The starting design is a nanobody modelled against a STAS/SEC14 domain-containing protein from Hymenobacteraceae, where it sits on a mostly helical patch.

Target: MIHTRTEYAITGYDELLQGVFLRFLRKGTSEEFREANQRLLQTMREYSTQRVNLDVLHLGLVSPEDQRWMANLIIPRLAELAPNNYLYIAVVVPESTFTRLAMKSIEDMSNGKGICDYCQFPNLVEAKQWLFLQPSGVLVK

Starting design: DVQLVESGGGLVQPGGSLRLSCAASESIASIEFMAWYRQGPGEQRELVAVIDSKDKADYADSVKGRFTISRDNAKNMVYLLMSNLRPEDTAVYYCNRVTFGPWGQGTQVTVSS

In silico complex, binder last:
Amino acid sequence: MIHTRTEYAITGYDELLQGVFLRFLRKGTSEEFREANQRLLQTMREYSTQRVNLDVLHLGLVSPEDQRWMANLIIPRLAELAPNNYLYIAVVVPESTFTRLAMKSIEDMSNGKGICDYCQFPNLVEAKQWLFLQPSGVLVK
Amino acid sequence: DVQLVESGGGLVQPGGSLRLSCAASESIASIEFMAWYRQGPGEQRELVAVIDSKDKADYADSVKGRFTISRDNAKNMVYLLMSNLRPEDTAVYYCNRVTFGPWGQGTQVTVSS
Repeated sequence: MIHTRTEYAITGYDELLQGVFLRFLRKGTSEEFREANQRLLQTMREYSTQRVNLDVLHLGLVSPEDQRWMANLIIPRLAELAPNNYLYIAVVVPESTFTRLAMKSIEDMSNGKGICDYCQFPNLVEAKQWLFLQPSGVLVK
Repeated sequence: DVQLVESGGGLVQPGGSLRLSCAASESIASIEFMAWYRQGPGEQRELVAVIDSKDKADYADSVKGRFTISRDNAKNMVYLLMSNLRPEDTAVYYCNRVTFGPWGQGTQVTVSS
């Protein structure tokens, strides 16, 4: 597993999953949220894959501006970098209705663009099981 | 297209109570989320409360314990009961089923001594 860790988040490439991941460790600022997603983009540039795992159990509130930024910039840029320009995104979500609303808003803004399948899961095991069933698009050396 | 109309705002003294109403033009029973937002003078719109289709609710920290969101599917109404109101609660309040527009005209709440 190849990753970058800060107090706020872990971002990296999971070699067994053949996917990129971003796991939030605590609530943070918009600046921290955006920095973590920029690192996810950089990971995708280096390890191009269709499989994305987002763990938002500890993320907290995401502003409407950051929800738009995710849906209109980050997700499309990840898809452009992915094989076949298509993503499979598994999101590990908390019980928090605020967080579920934010994830639904990002999904709805992304839906209909033809660039991803987005699915929510209560835990990491189920999220990874679902991603293993999806194409990774990773080229074998 | 669901139309949403906010009402119930007004002028109230600190410590007072108000109930805001959100009337929907069609059934809200299958809508996954209904939410209240507010926007104070010169501020960005912020999420205040949300309720899902199973009546699970969540609140911004600044209003927990003072505000209650509810829904009445038979009447196609969503409510925000506001208690122990403070001057910082002064804002235009909006209901919506999504984070982004379109927005109604909202209902003005003013908390002033």

Numbering runs sequentially along each chain, not by an antibody scheme. All structures and outcomes here are computed predictions, plausible but untested by experiment.

The binder's Phe33 (CDR1), Val50 (CDR2) and framework residues Leu47 and Ala60 together cover target Thr97, Phe98 and Leu101. In CDR2, Asp52 and Lys56 form salt bridges with target Arg100 and Glu95 respectively, while Asp58 hydrogen-bonds to target Ser96 and Thr97. In CDR3, Thr99 and Phe100 rest against target Pro64 and Gln67.

## Design 1

What happens with A57H in CDR2 and F100Q in CDR3?

Prediction: The design scores level with the start, which is kept. Binder Gln100 trades much of the ring's packing for hydrogen bonds to target Gln67, Arg68 and Ser105, perhaps an even exchange. Binder His57, like the alanine, only grazes target Thr97.

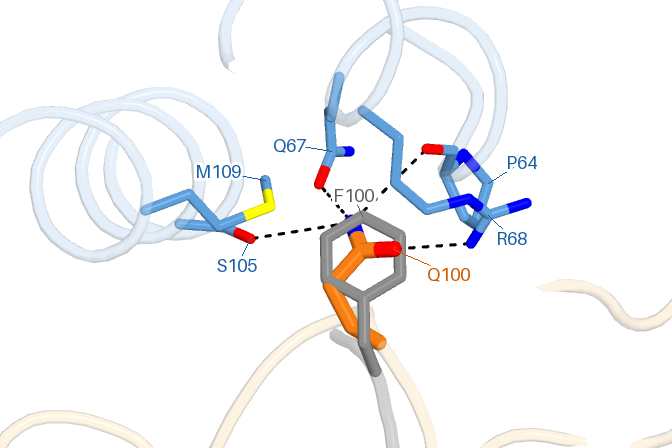
F100Q, old side chain gray and new orange, with target Gln67, Arg68 and Ser105 in blue. Only one of the repeated predictions is pictured each time, with dashes for its possible hydrogen bonds; the text follows the consensus of the predictions, so the two can differ.

## Design 2

How do F33L and the CDR2 edit Y59T fare?

Prediction: They score far below the start, with no reliable placement. Binder Phe33 lay against target Thr97, Arg100, Leu101 and Lys104, which leucine may cover less well, but Y59T could also contribute.

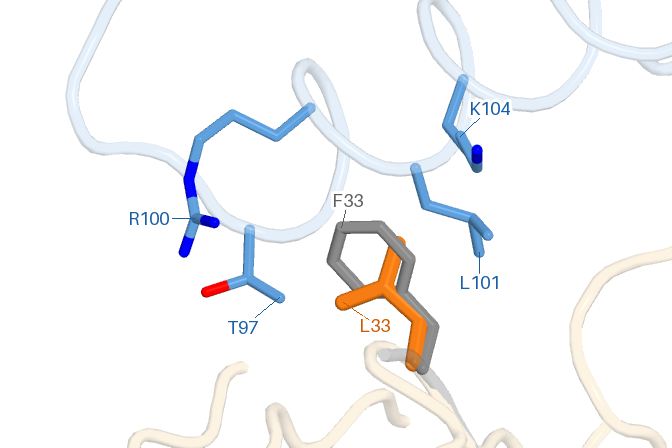
F33L overlaid on the earlier pose, with target Thr97, Arg100, Leu101 and Lys104.

## Design 3

What does D52F do alone?

Prediction: Predicted affinity decreases sharply, and the pose becomes uncertain. Phenylalanine cannot replace the aspartate's salt bridge to target Arg100, a likely cause.

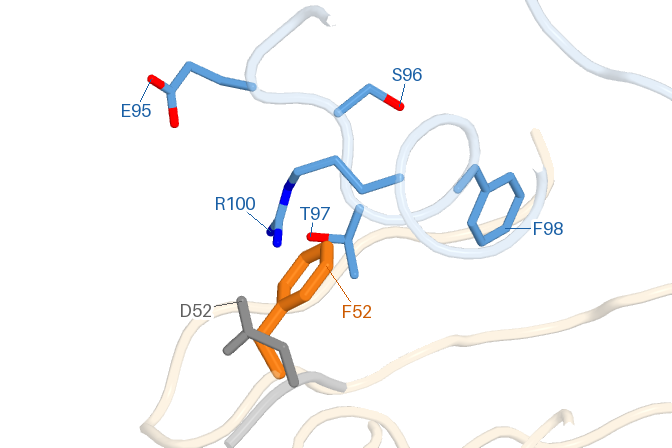
D52F overlaid on the earlier pose, near target Thr97 and Arg100.

## Design 4

And D52W?

Prediction: It also falls far behind, without a dependable pose. Tryptophan likewise removes the charge facing target Arg100, and its bulk may crowd the site.

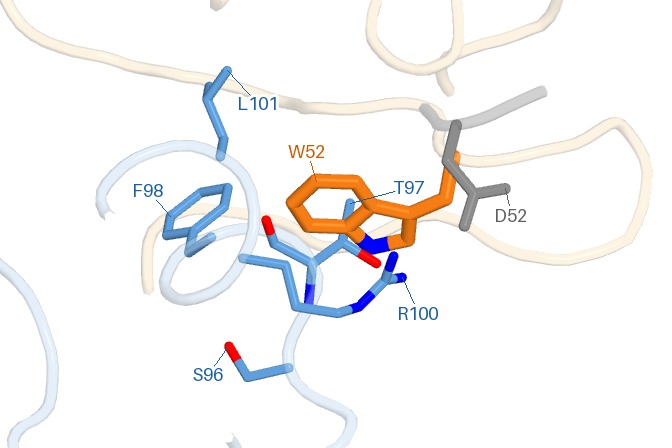
D52W overlaid on the earlier pose, near target Thr97, Arg100 and Leu101.

## Design 5

What follows from enlarging a CDR3 ring with F100W?

Prediction: Predicted affinity is about unchanged, so the start stays. Binder Trp100 still packs against target Pro64 and Met109, but no longer Gln67 or Arg68. A new salt bridge from binder Glu32 to target Lys104 may compensate.

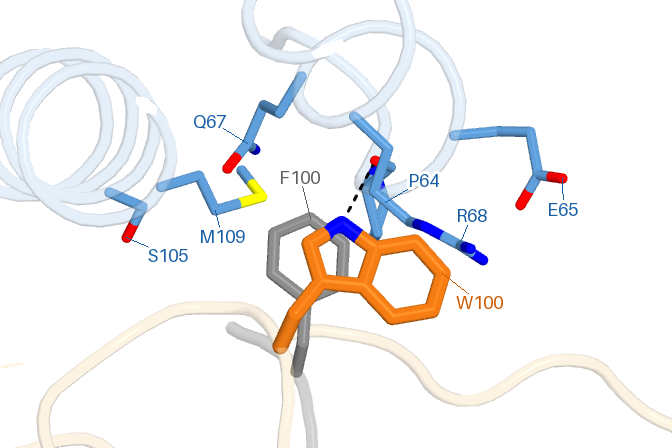
F100W with target Pro64, Gln67, Arg68 and Met109.

## Design 6

How does F33Y combine with D52T?

Prediction: The pair heavily underperforms in silico, yielding no trustworthy pose. Tyrosine keeps the ring, but threonine cannot form a salt bridge with target Arg100. Either edit could contribute.

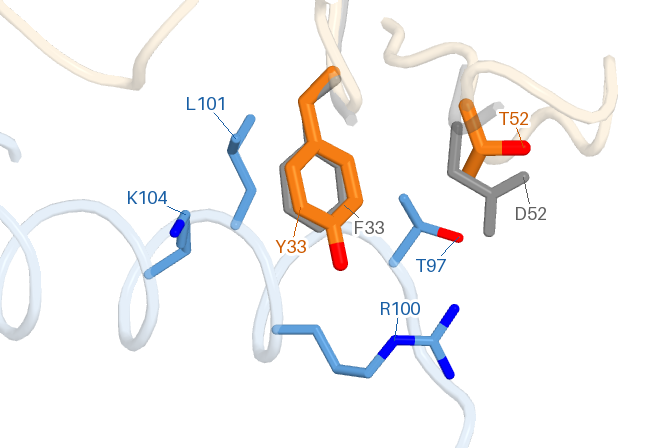
F33Y and D52T with target Thr97, Arg100, Leu101 and Lys104.

## Design 7

What about D58G with T99R?

Prediction: The design scores far below the start and cannot be placed reliably. Glycine removes the side chain that bonded to target Ser96 and Thr97, while arginine may be too long where threonine bonded to target Gln67 and Ser105.

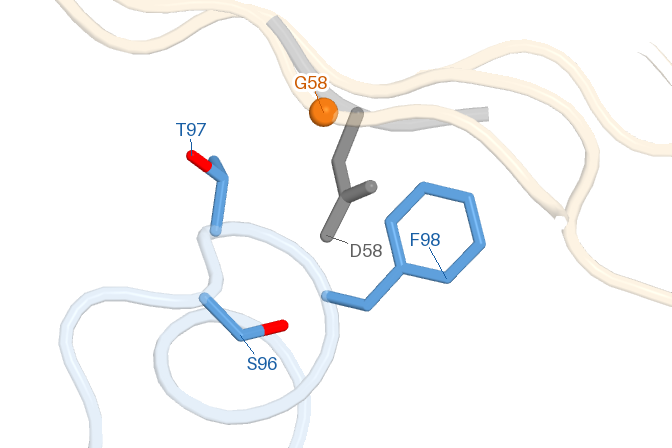
D58G with target Ser96, Thr97 and Phe98.

## Design 8

What does Y59L change in CDR2?

Prediction: Predicted affinity increases, making this the best design so far. Leucine, like tyrosine, only brushes target Phe98, so the effect may be indirect. Binder Asp52, Lys56 and Asp58 gain contacts with target Thr97, while the salt bridge to target Glu95 and the hydrogen bond to target Ser96 disappear.

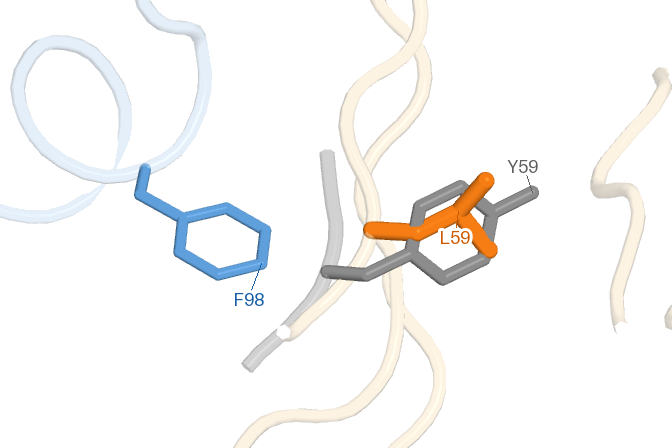
Y59L beside target Phe98.

## Design 9

Building on that, how do L59I and the CDR3 edit V98Y fare?

Prediction: They come out ahead in the prediction, and both are carried forward. Binder Ile59 still only skims target Phe98, and binder position 98 makes no persistent target contact before or after. A new backbone hydrogen bond from binder Val50 to target Thr97 may help, though neither edit can claim it alone.

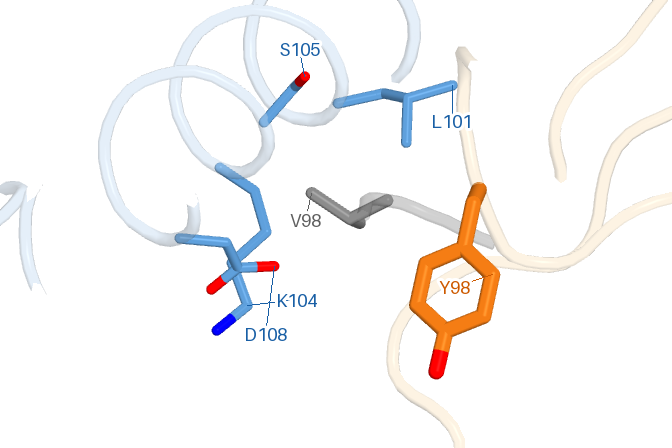
V98Y with target Leu101, Lys104, Ser105 and Asp108.

## Design 10

What happens with F33D and D52S?

Prediction: The design falls far behind the best design so far, with no convincing pose. It loses both the ring against target Leu101 and the acid paired with target Arg100, and an acid at binder position 33 apparently cannot substitute.

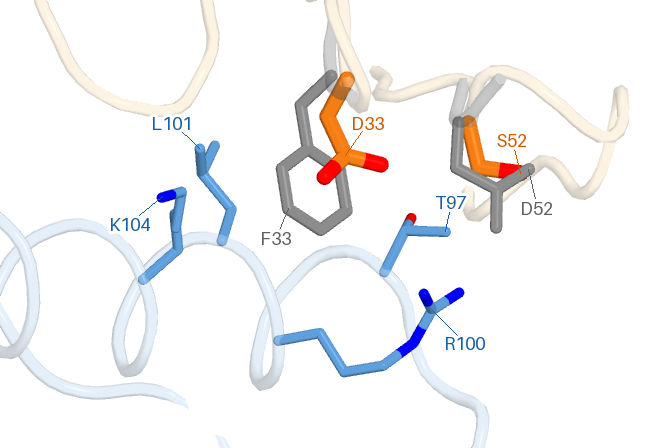
F33D and D52S overlaid on the earlier pose, with target Arg100 and Leu101.

## Design 11

How about F33M and D52N?

Prediction: Predicted affinity decreases steeply, and the placement is again uncertain. Methionine is hydrophobic but lacks a flat face for target Leu101. Asparagine has aspartate's shape without its charge for target Arg100. Either loss may matter.

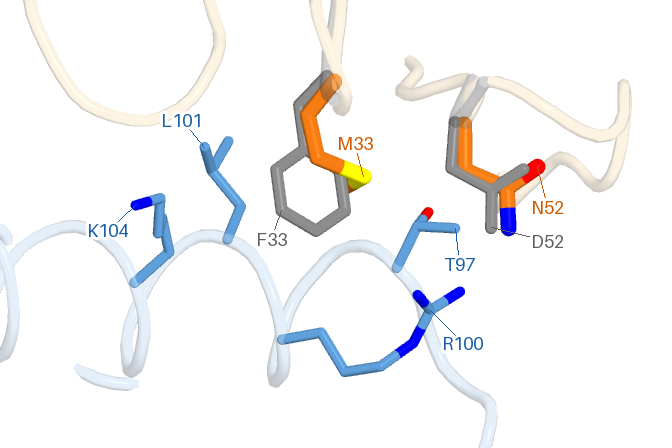
F33M and D52N overlaid on the earlier pose, with target Arg100 and Leu101.

## Design 12

What if I59Y restores the original tyrosine?

Prediction: It scores far below the best design so far, although contact with target Phe98 stays marginal. Binder Val50, Asp52 and Lys56 lose contacts with target Thr97, while the original links to target Glu95 and Ser96 return. This suggests that binder position 59 influences how CDR2 sits, and that Tyr98 alone cannot sustain the gain.

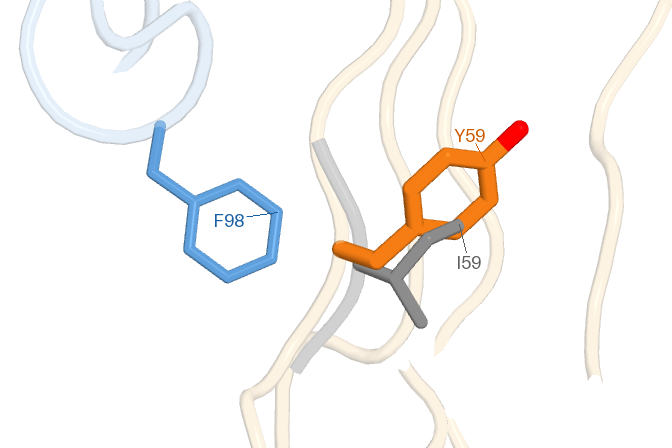
I59Y beside target Phe98.

## Design 13

What do A57E and D58Y do together?

Prediction: They underperform badly in silico, leaving no reliable pose. Binder Asp58 hydrogen-bonded to target Thr97 and lay against target Phe98, a fit tyrosine probably cannot reproduce. The new glutamate might also be repelled by target Glu95.

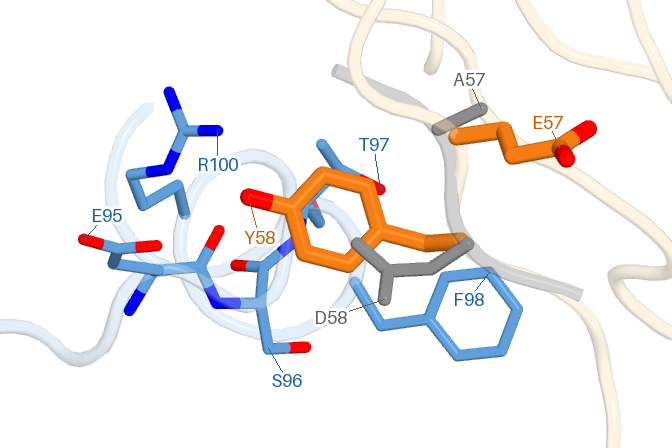
A57E and D58Y overlaid on the earlier pose, with target Glu95, Thr97 and Phe98.

## Design 14

How does F33Y fare alongside F100W?

Prediction: The pair comes out behind, though it keeps a pose. Binder Tyr33 loses packing with target Thr97, and Val50 loses its hydrogen bond there. Binder Trp100 gives up target Pro64 and Arg68 for a bond to the backbone of target Ser105. Binder Lys56 also approaches target Arg100, possibly adding repulsion.

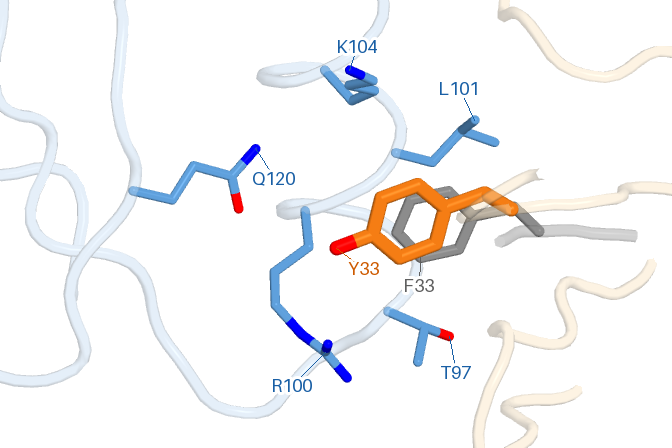
F33Y with target Thr97, Arg100, Leu101 and Lys104.

## Design 15

What comes of K56N with T99Y?

Prediction: Predicted affinity decreases. The shorter binder Asn56 loses lysine's packing against target Glu95 and Thr97, and neighbouring CDR2 contacts rearrange. Binder Tyr99 packs against target Pro64, which threonine only grazes in the best design so far, but this apparently does not compensate.

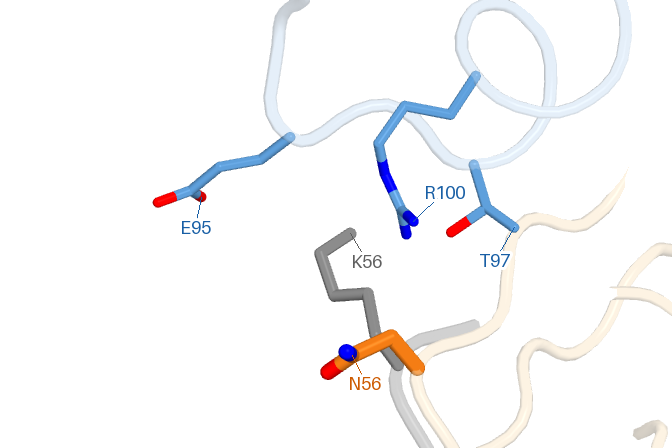
K56N with target Glu95, Thr97 and Arg100.

## Design 16

What about D58I with the CDR3 edit R97S?

Prediction: The design scores far below the best design so far, with its placement unresolved. Isoleucine cannot make the aspartate's hydrogen bonds to target Thr97. Binder Arg97 hardly reached target Leu101, though replacing it could alter CDR3's shape.

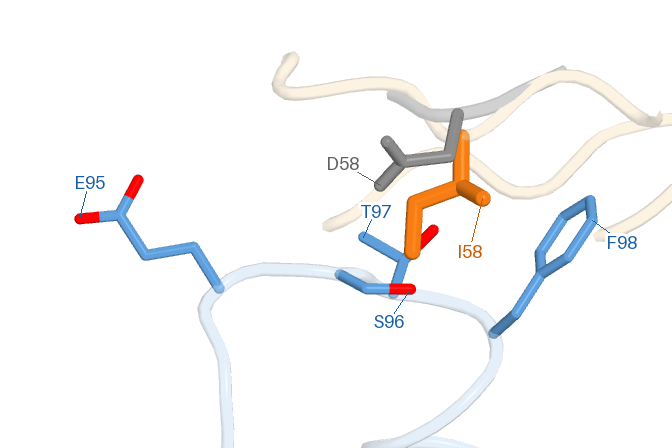
D58I overlaid on the earlier pose, with target Ser96, Thr97 and Phe98.

## Design 17

How do E32L in CDR1 and I59V fare?

Prediction: They come out far behind. Binder Leu32 packs against target Lys104, which glutamate only brushed, while Val59 stays marginal at target Phe98. Binder Phe33 loses packing with target Thr97, but polar contacts appear elsewhere, so the contacts do not readily explain so large a drop.

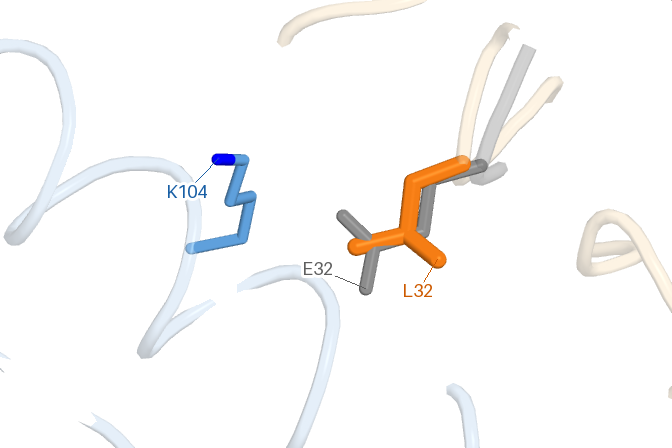
E32L beside target Lys104.

## What the target wants

Design 9 is the best overall. It differs from the start by Y59I and V98Y and far outperforms it in silico, with a confidently modelled interface.

Final design: DVQLVESGGGLVQPGGSLRLSCAASESIASIEFMAWYRQGPGEQRELVAVIDSKDKADIADSVKGRFTISRDNAKNMVYLLMSNLRPEDTAVYYCNRYTFGPWGQGTQVTVSS

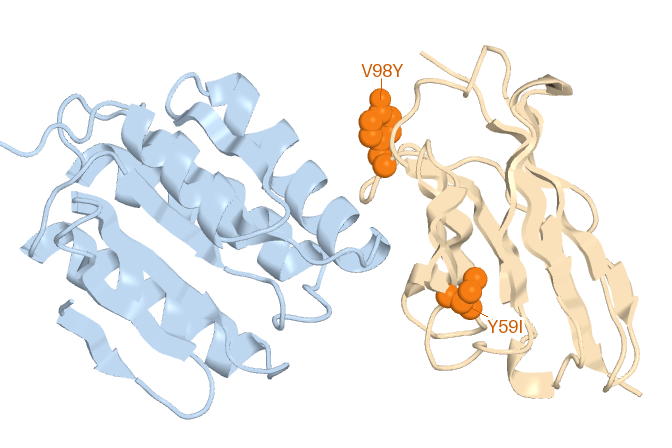
The final complex, target pale blue and binder pale orange, with the Y59I and V98Y side chains as orange spheres.

The predictions favor hydrophobic cover over target Thr97, Phe98 and Leu101, supplied by binder Phe33, Leu47, Val50 and Ala60. They favor short acids beside it: binder Asp52 for target Arg100, and Asp58 for hydrogen bonds to target Thr97. Binder Lys56 adds a long side chain against target Glu95 and Thr97.

At binder position 59, isoleucine or leucine is preferred to tyrosine despite little direct contact. Binder Phe100 covers target Pro64, Arg68 and Met109, but this position looks more tolerant, accepting tryptophan or glutamine in the starting background.

The predictions argue against large aromatics at binder position 52 and, more broadly, against replacing Phe33, Asp52 or Asp58. Every design that does so falls behind, although only position 52 is edited in isolation.